# Fitting a minibinder to a mixed surface on a VapC family toxin

A surface that mixes nonpolar and charged side chains poses two chemical problems. A binder must cover the nonpolar groups closely, yet leave polar groups with hydrogen-bonding partners or access to water. Here the surface belonged to a type II toxin-antitoxin system VapC family toxin from Verrucomicrobiaceae, and the binder was a 91-residue helical miniprotein. All structures were computer models, and every effect on binding was predicted from them rather than measured.

Target sequence: MILLDTDHISALQADGGAARDHLLRKMDASEDQDFAVTVISLEEQMRGWLAEIHGELDFTRQVGGYERLAGLTSFYSHWAVVGYTTKAASQTIQLKKAKVRIGTMDLKIASIAKSLNVLLLTANEKDFGQVPGLRRENWLR

Starting binder sequence: MRLSDEEVKRIVRSVIRSFEGRLASGADDPAEVAEDMREEARRELRALSDEPGLLFIVNNRLASLPPDSSAAEYLALVDSGAFDEALRLLR

A model of the two together, with the target as the first chain:
Amino acid sequence: MILLDTDHISALQADGGAARDHLLRKMDASEDQDFAVTVISLEEQMRGWLAEIHGELDFTRQVGGYERLAGLTSFYSHWAVVGYTTKAASQTIQLKKAKVRIGTMDLKIASIAKSLNVLLLTANEKDFGQVPGLRRENWLR
Amino acid sequence: MRLSDEEVKRIVRSVIRSFEGRLASGADDPAEVAEDMREEARRELRALSDEPGLLFIVNNRLASLPPDSSAAEYLALVDSGAFDEALRLLR
């Protein structure tokens, strides 16, 4: 199993571009074809669209944000979505005890990947590089 | 080179039909037979197209069925709206 971080998911959702094509070619070439996403990325994207909608005072300008929220249900229906389990929560507690200081959502994503002992695809080297024993790669470049 | 949706489906159906005997046999591990079938589908599509993500999306949809699924169940998936939707998301 290979987990995609939110930045890789966003690249797949884009209308095109070199990063999207590079990621898709890497996925085609991968020996491991078991790709999955986390429920934390779904939460992160939902929170982002809700914040955009709530920041918009003109109701007609909210239409695009609601279209993107509805689009999340269609996109995520095509993926294995990995939940935040008791094992992942235990990893989060251990990482906090180890003084790993990254954002809470990133910490939960790392915890899921560690609890499953799987590769995480992320472009966020700055934060995920701080997580001990986390296997990670960047397929956007 | 980009294959049409119908060309992709025709290739995938042909592979599924070629595995019908092994899928029905019970002599081999169902998970291994299902993986071999997905590998064959990827190989045949790779020979005909360099479209980014085509191999991934076809493999991902076929892998959504239980490994002990019949050829009839795989063929029904290929003819389903879910398969059409997966190809559309790629394109």

In the starting model, the binder's P52 lay against target D21, L24 and R25, and its F56 against target M27, F35 and W79. The binder backbone hydrogen-bonded to target R25 through D50, and to target D28 through G53, L55 and F56. Binder E85 and L89, in helix 5, met target H78. Each design was made from, and compared with, the best so far, called the parent.

## Design 1: L55G and E73A

L55G with E73A underperformed in silico. At the start of binder helix 3, glycine kept the backbone hydrogen bond to target D28 but gave up the leucine's packing against it. Position 73 had no steady target contact in either form. Binder R42 and E85 gained hydrogen bonds, while P52 lost target L24 and L89 lost target H78, suggesting a looser fit.

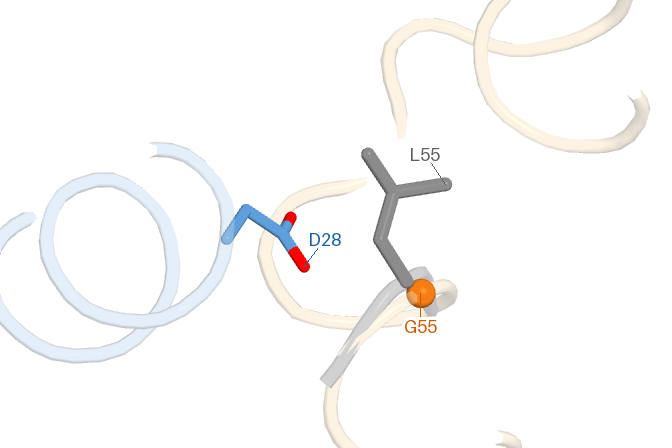
L55G beside target D28, with the old side chain gray, the new one orange and target residues blue. Only one of the repeated predictions is pictured each time, with dashes for its possible hydrogen bonds; only those that persist from model to model count as bonds in the text.

## Design 2: P52T and F56L

The calculation strongly disfavored P52T with F56L, and the binder could not be placed reliably. Threonine removed the loop proline's rigidity, while leucine offered less surface than phenylalanine to target M27, F35 and W79. Either change could have been responsible.

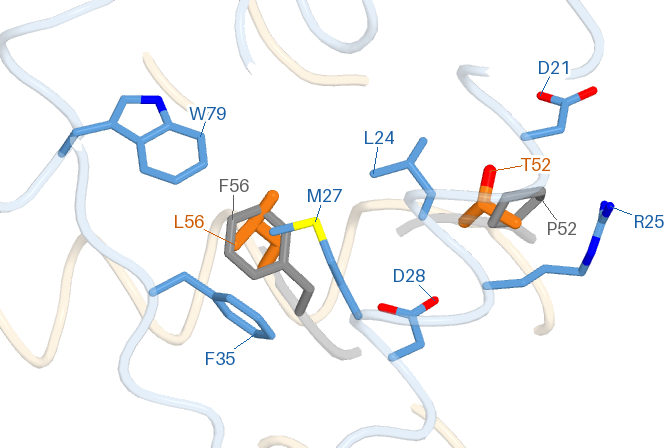
P52T and F56L with target D21, L24, R25, M27, D28, F35 and W79.

## Design 3: R42Y and L90M

R42Y and L90M together were predicted to be severely damaging. In the parent, R42 of binder helix 2 had rested on target Q33, and the backbone of L90 had hydrogen-bonded to target R20. Methionine could in principle keep that bond, but no dependable model of the complex emerged to show what had changed.

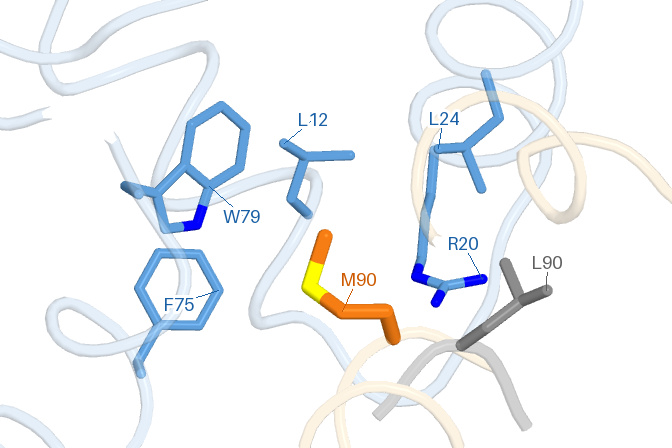
L90M with target L12, R20, L24, F75 and W79.

## Design 4: L54M and E85H

The L54M and E85H pair was disfavored by the calculation. Binder residue 54 only grazed target D28, before and after. H85 kept the packing on target H78, added a hydrogen bond to it and reached target S74, while binder L89 gained target F75. These additional contacts did not explain the poorer result.

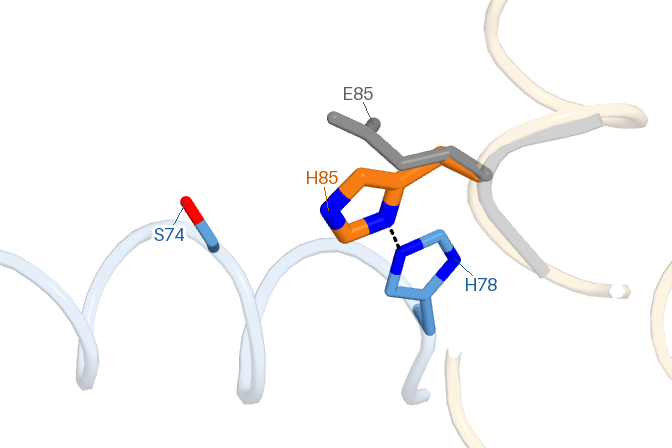
E85H with target S74 and H78.

## Design 5: L55D

On its own, L55D underperformed by a wide margin in silico. The binder's leucine had packed on target D28, and with aspartate the binding geometry became uncertain. A carboxylate here would probably repel D28, beside the backbone groups that hydrogen-bonded to it.

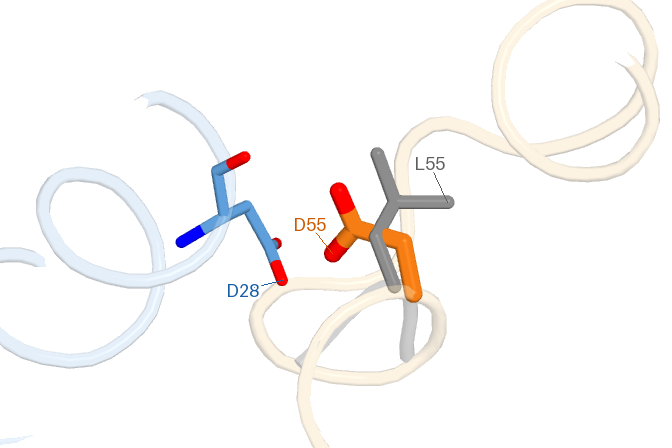
L55D, laid onto the parent's pose, beside target D28.

## Design 6: L54F and L90I

Combining L54F with L90I was predicted to be highly damaging and left no convincing pose. Binder L54 had hardly met the target, and L90 had bonded to target R20 through its backbone. The bulk of phenylalanine or the β-branching of isoleucine may have disturbed their helices, but the effects could not be separated.

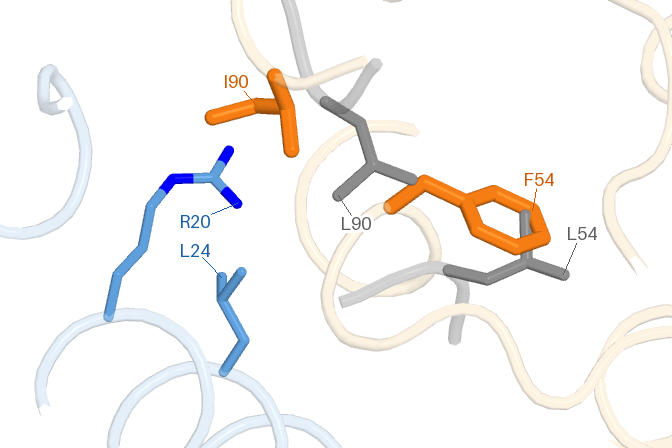
L54F and L90I with target R20 and L24.

## Design 7: N60S and A86E

N60S with A86E was heavily disfavored by the calculation. Both original binder residues had brushed target H78. The shorter S60 lost that touch, whereas the longer E86 packed on the histidine. This modest exchange did not account for so large a decline.

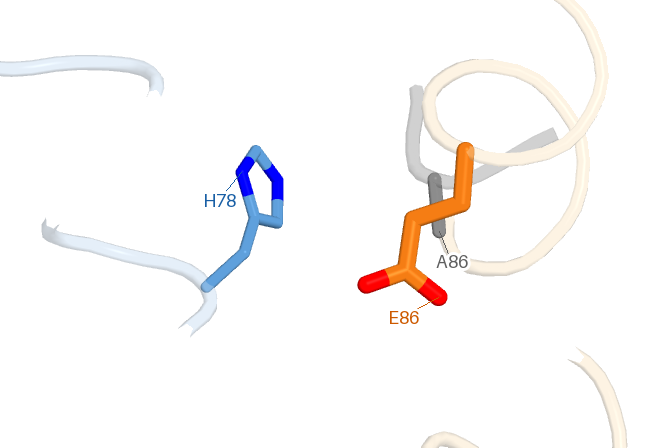
A86E beside target H78.

## Design 8: P52F and L89I

With P52F and L89I, the binder greatly underperformed in silico and had no trustworthy placement. Its compact proline had fitted against target D21, L24 and R25, and L89 against target H78. As in design 2, the loop may have needed proline's shape, although a second substitution again clouded the inference.

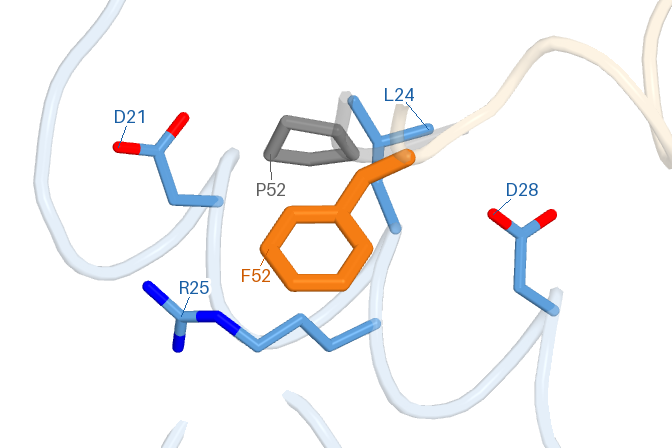
P52F with target D21, L24, R25 and D28.

## Design 9: F56W and D84E

F56W with D84E outperformed the parent in silico. W56 retained target M27, F35 and W79 and the backbone bond to D28, and also reached target L24, as did binder L90. Residue 84 made no steady target contact either way. Fuller coverage of the nonpolar patch by the larger indole was the likelier explanation, though it was not tested alone. Both substitutions were carried forward.

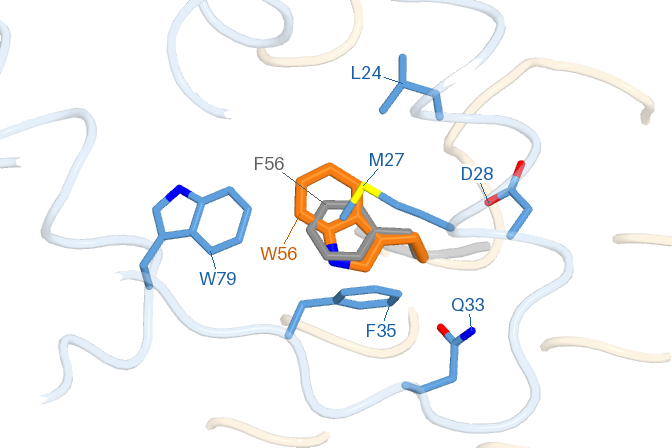
F56W with target L24, M27, D28, Q33, F35 and W79.

## Design 10: E85I

The single substitution E85I was predicted to be very damaging. In the new parent, binder E85 only skimmed target S74 and H78, and isoleucine still skimmed H78, so contacts explained little. Glutamate may have suited this edge through its charge or its compatibility with a helix, which would also fit the result with histidine in design 4.

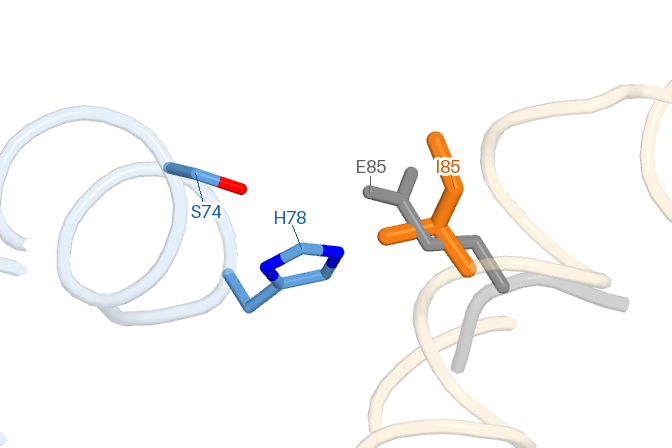
E85I with target S74 and H78.

## Design 11: L89F

L89F was favored by the calculation. The binder's leucine had packed on target H78, whereas phenylalanine lay against target L12 and F75 and kept the parent's backbone hydrogen bond to target R20. Binder R61 now packed on H78. The aromatic ring apparently reached a nonpolar patch that leucine had left underused, and this design became the parent.

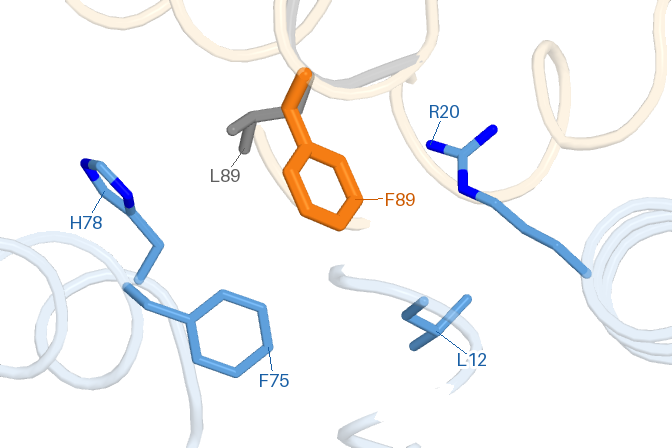
L89F with target L12, R20, F75 and H78.

## Design 12: E39K and N60Q

Together, E39K and N60Q were predicted to be advantageous. Where binder N60 had just touched target H78, Q60 packed on it and hydrogen-bonded to its backbone. The extra methylene plausibly brought the amide within reach. Residue 39, in binder helix 2, stayed clear of the target, but its charge reversal might also have contributed. Both substitutions passed into the parent.

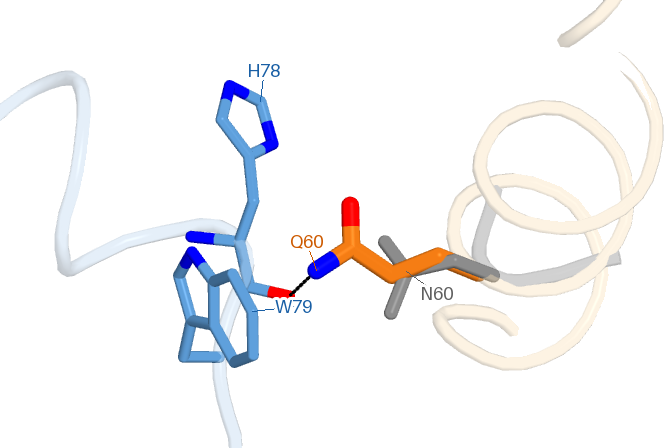
N60Q with target H78 and W79.

## Design 13: W56Y and F89A

The design carrying W56Y and F89A underperformed in silico. Y56 held target M27, F35 and W79 but fell short of L24. A89 lost target L12, F75 and the backbone bond to R20, and binder Q60 stopped packing on target H78. Reduced coverage of both nonpolar patches probably explained the decline.

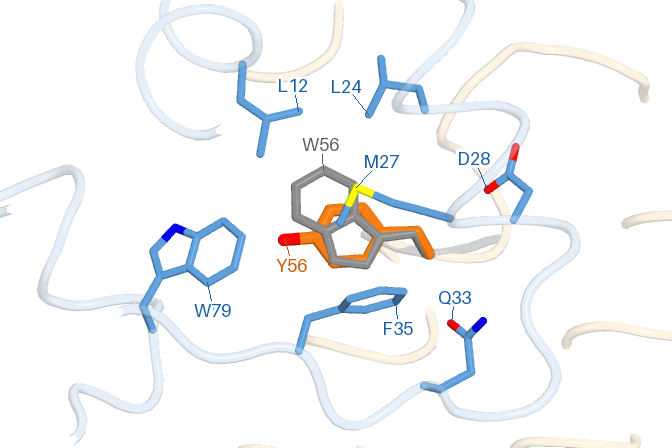
W56Y with target L12, L24, M27, D28, Q33, F35 and W79.

## Design 14: L55G and R61V

Pairing L55G with R61V was predicted to be damaging. Glycine again kept only the backbone bond to target D28, and V61 lost the arginine's packing on target H78. Binder Q60 left H78 to hydrogen-bond to the backbone of target Q33, while F89 traded target L12 for H78. The shorter side chains seemed to support neighboring contacts less well.

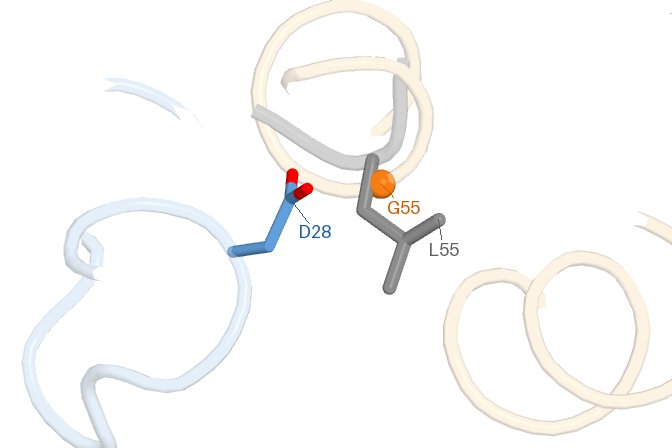
L55G beside target D28.

## Design 15: R46E

R46E was predicted to be tolerated, performing about as well as the parent. Arginine, in binder helix 2, had made only glancing contact with target D28, and glutamate had no steady contact. The position was probably too peripheral for its charge to matter much. The parent was retained.

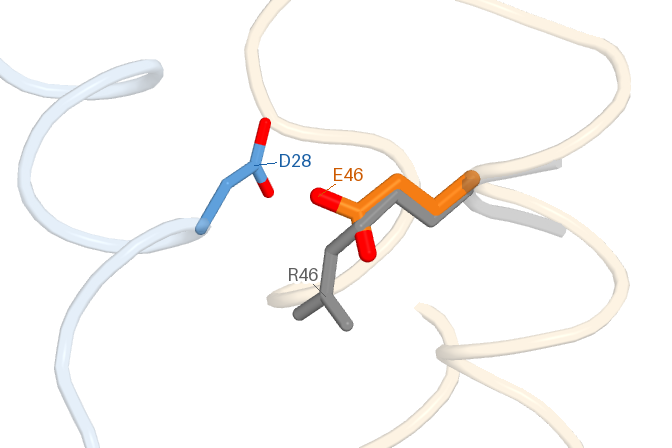
R46E near target D28.

## Design 16: L55H and F89Q

The calculation disfavored L55H with F89Q. H55 preserved both packing and backbone bonding to target D28, but Q89 lost target L12 and merely brushed R20, F75 and H78. Binder R61 gained a hydrogen bond to H78, while P52 lost target D21. Replacing an aromatic ring with a polar amide at a nonpolar patch was the more evident cost, though histidine could have shared in it.

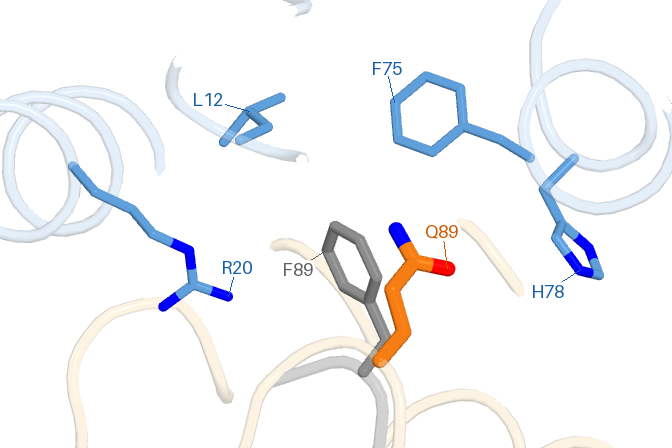
F89Q with target L12, R20, F75 and H78.

## What the predictions favored at this site

Design 12 was the best overall. It carried E39K, F56W, N60Q, D84E and L89F, far outperformed the starting binder in silico, and had a confidently predicted interface.

Final binder sequence: MRLSDEEVKRIVRSVIRSFEGRLASGADDPAEVAEDMRKEARRELRALSDEPGLLWIVNQRLASLPPDSSAAEYLALVDSGAFEEALRFLR

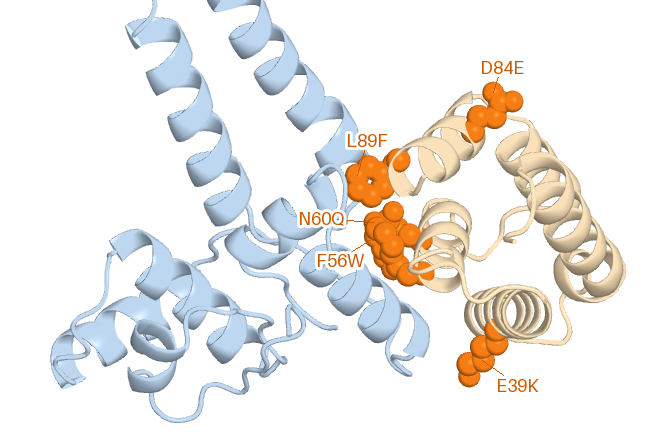
The final complex, with the target pale blue, the binder pale orange and side chains that differ from the start as orange spheres.

The predictions favored large aromatic side chains at two binder positions: tryptophan at 56, against target L24, M27, F35 and W79, and phenylalanine at 89, against target L12 and F75. Only the latter was tested alone. Around target H78, they favored long polar side chains, with glutamine at binder position 60, arginine at 61 and glutamate at 85.

The binder backbone supplied most of the polar recognition, bonding to target R25 from position 50, D28 from 53, 55 and 56, and R20 from 89 and 90. The calculation favored keeping binder P52 and L55 beside those bonds, although proline was only ever replaced in pairs.

The clearest choices to avoid were aspartate at binder position 55, next to target D28, and isoleucine at 85. Designs with glycine at 55, smaller side chains at 56, or small or polar ones at 89 were also disfavored, always alongside another substitution.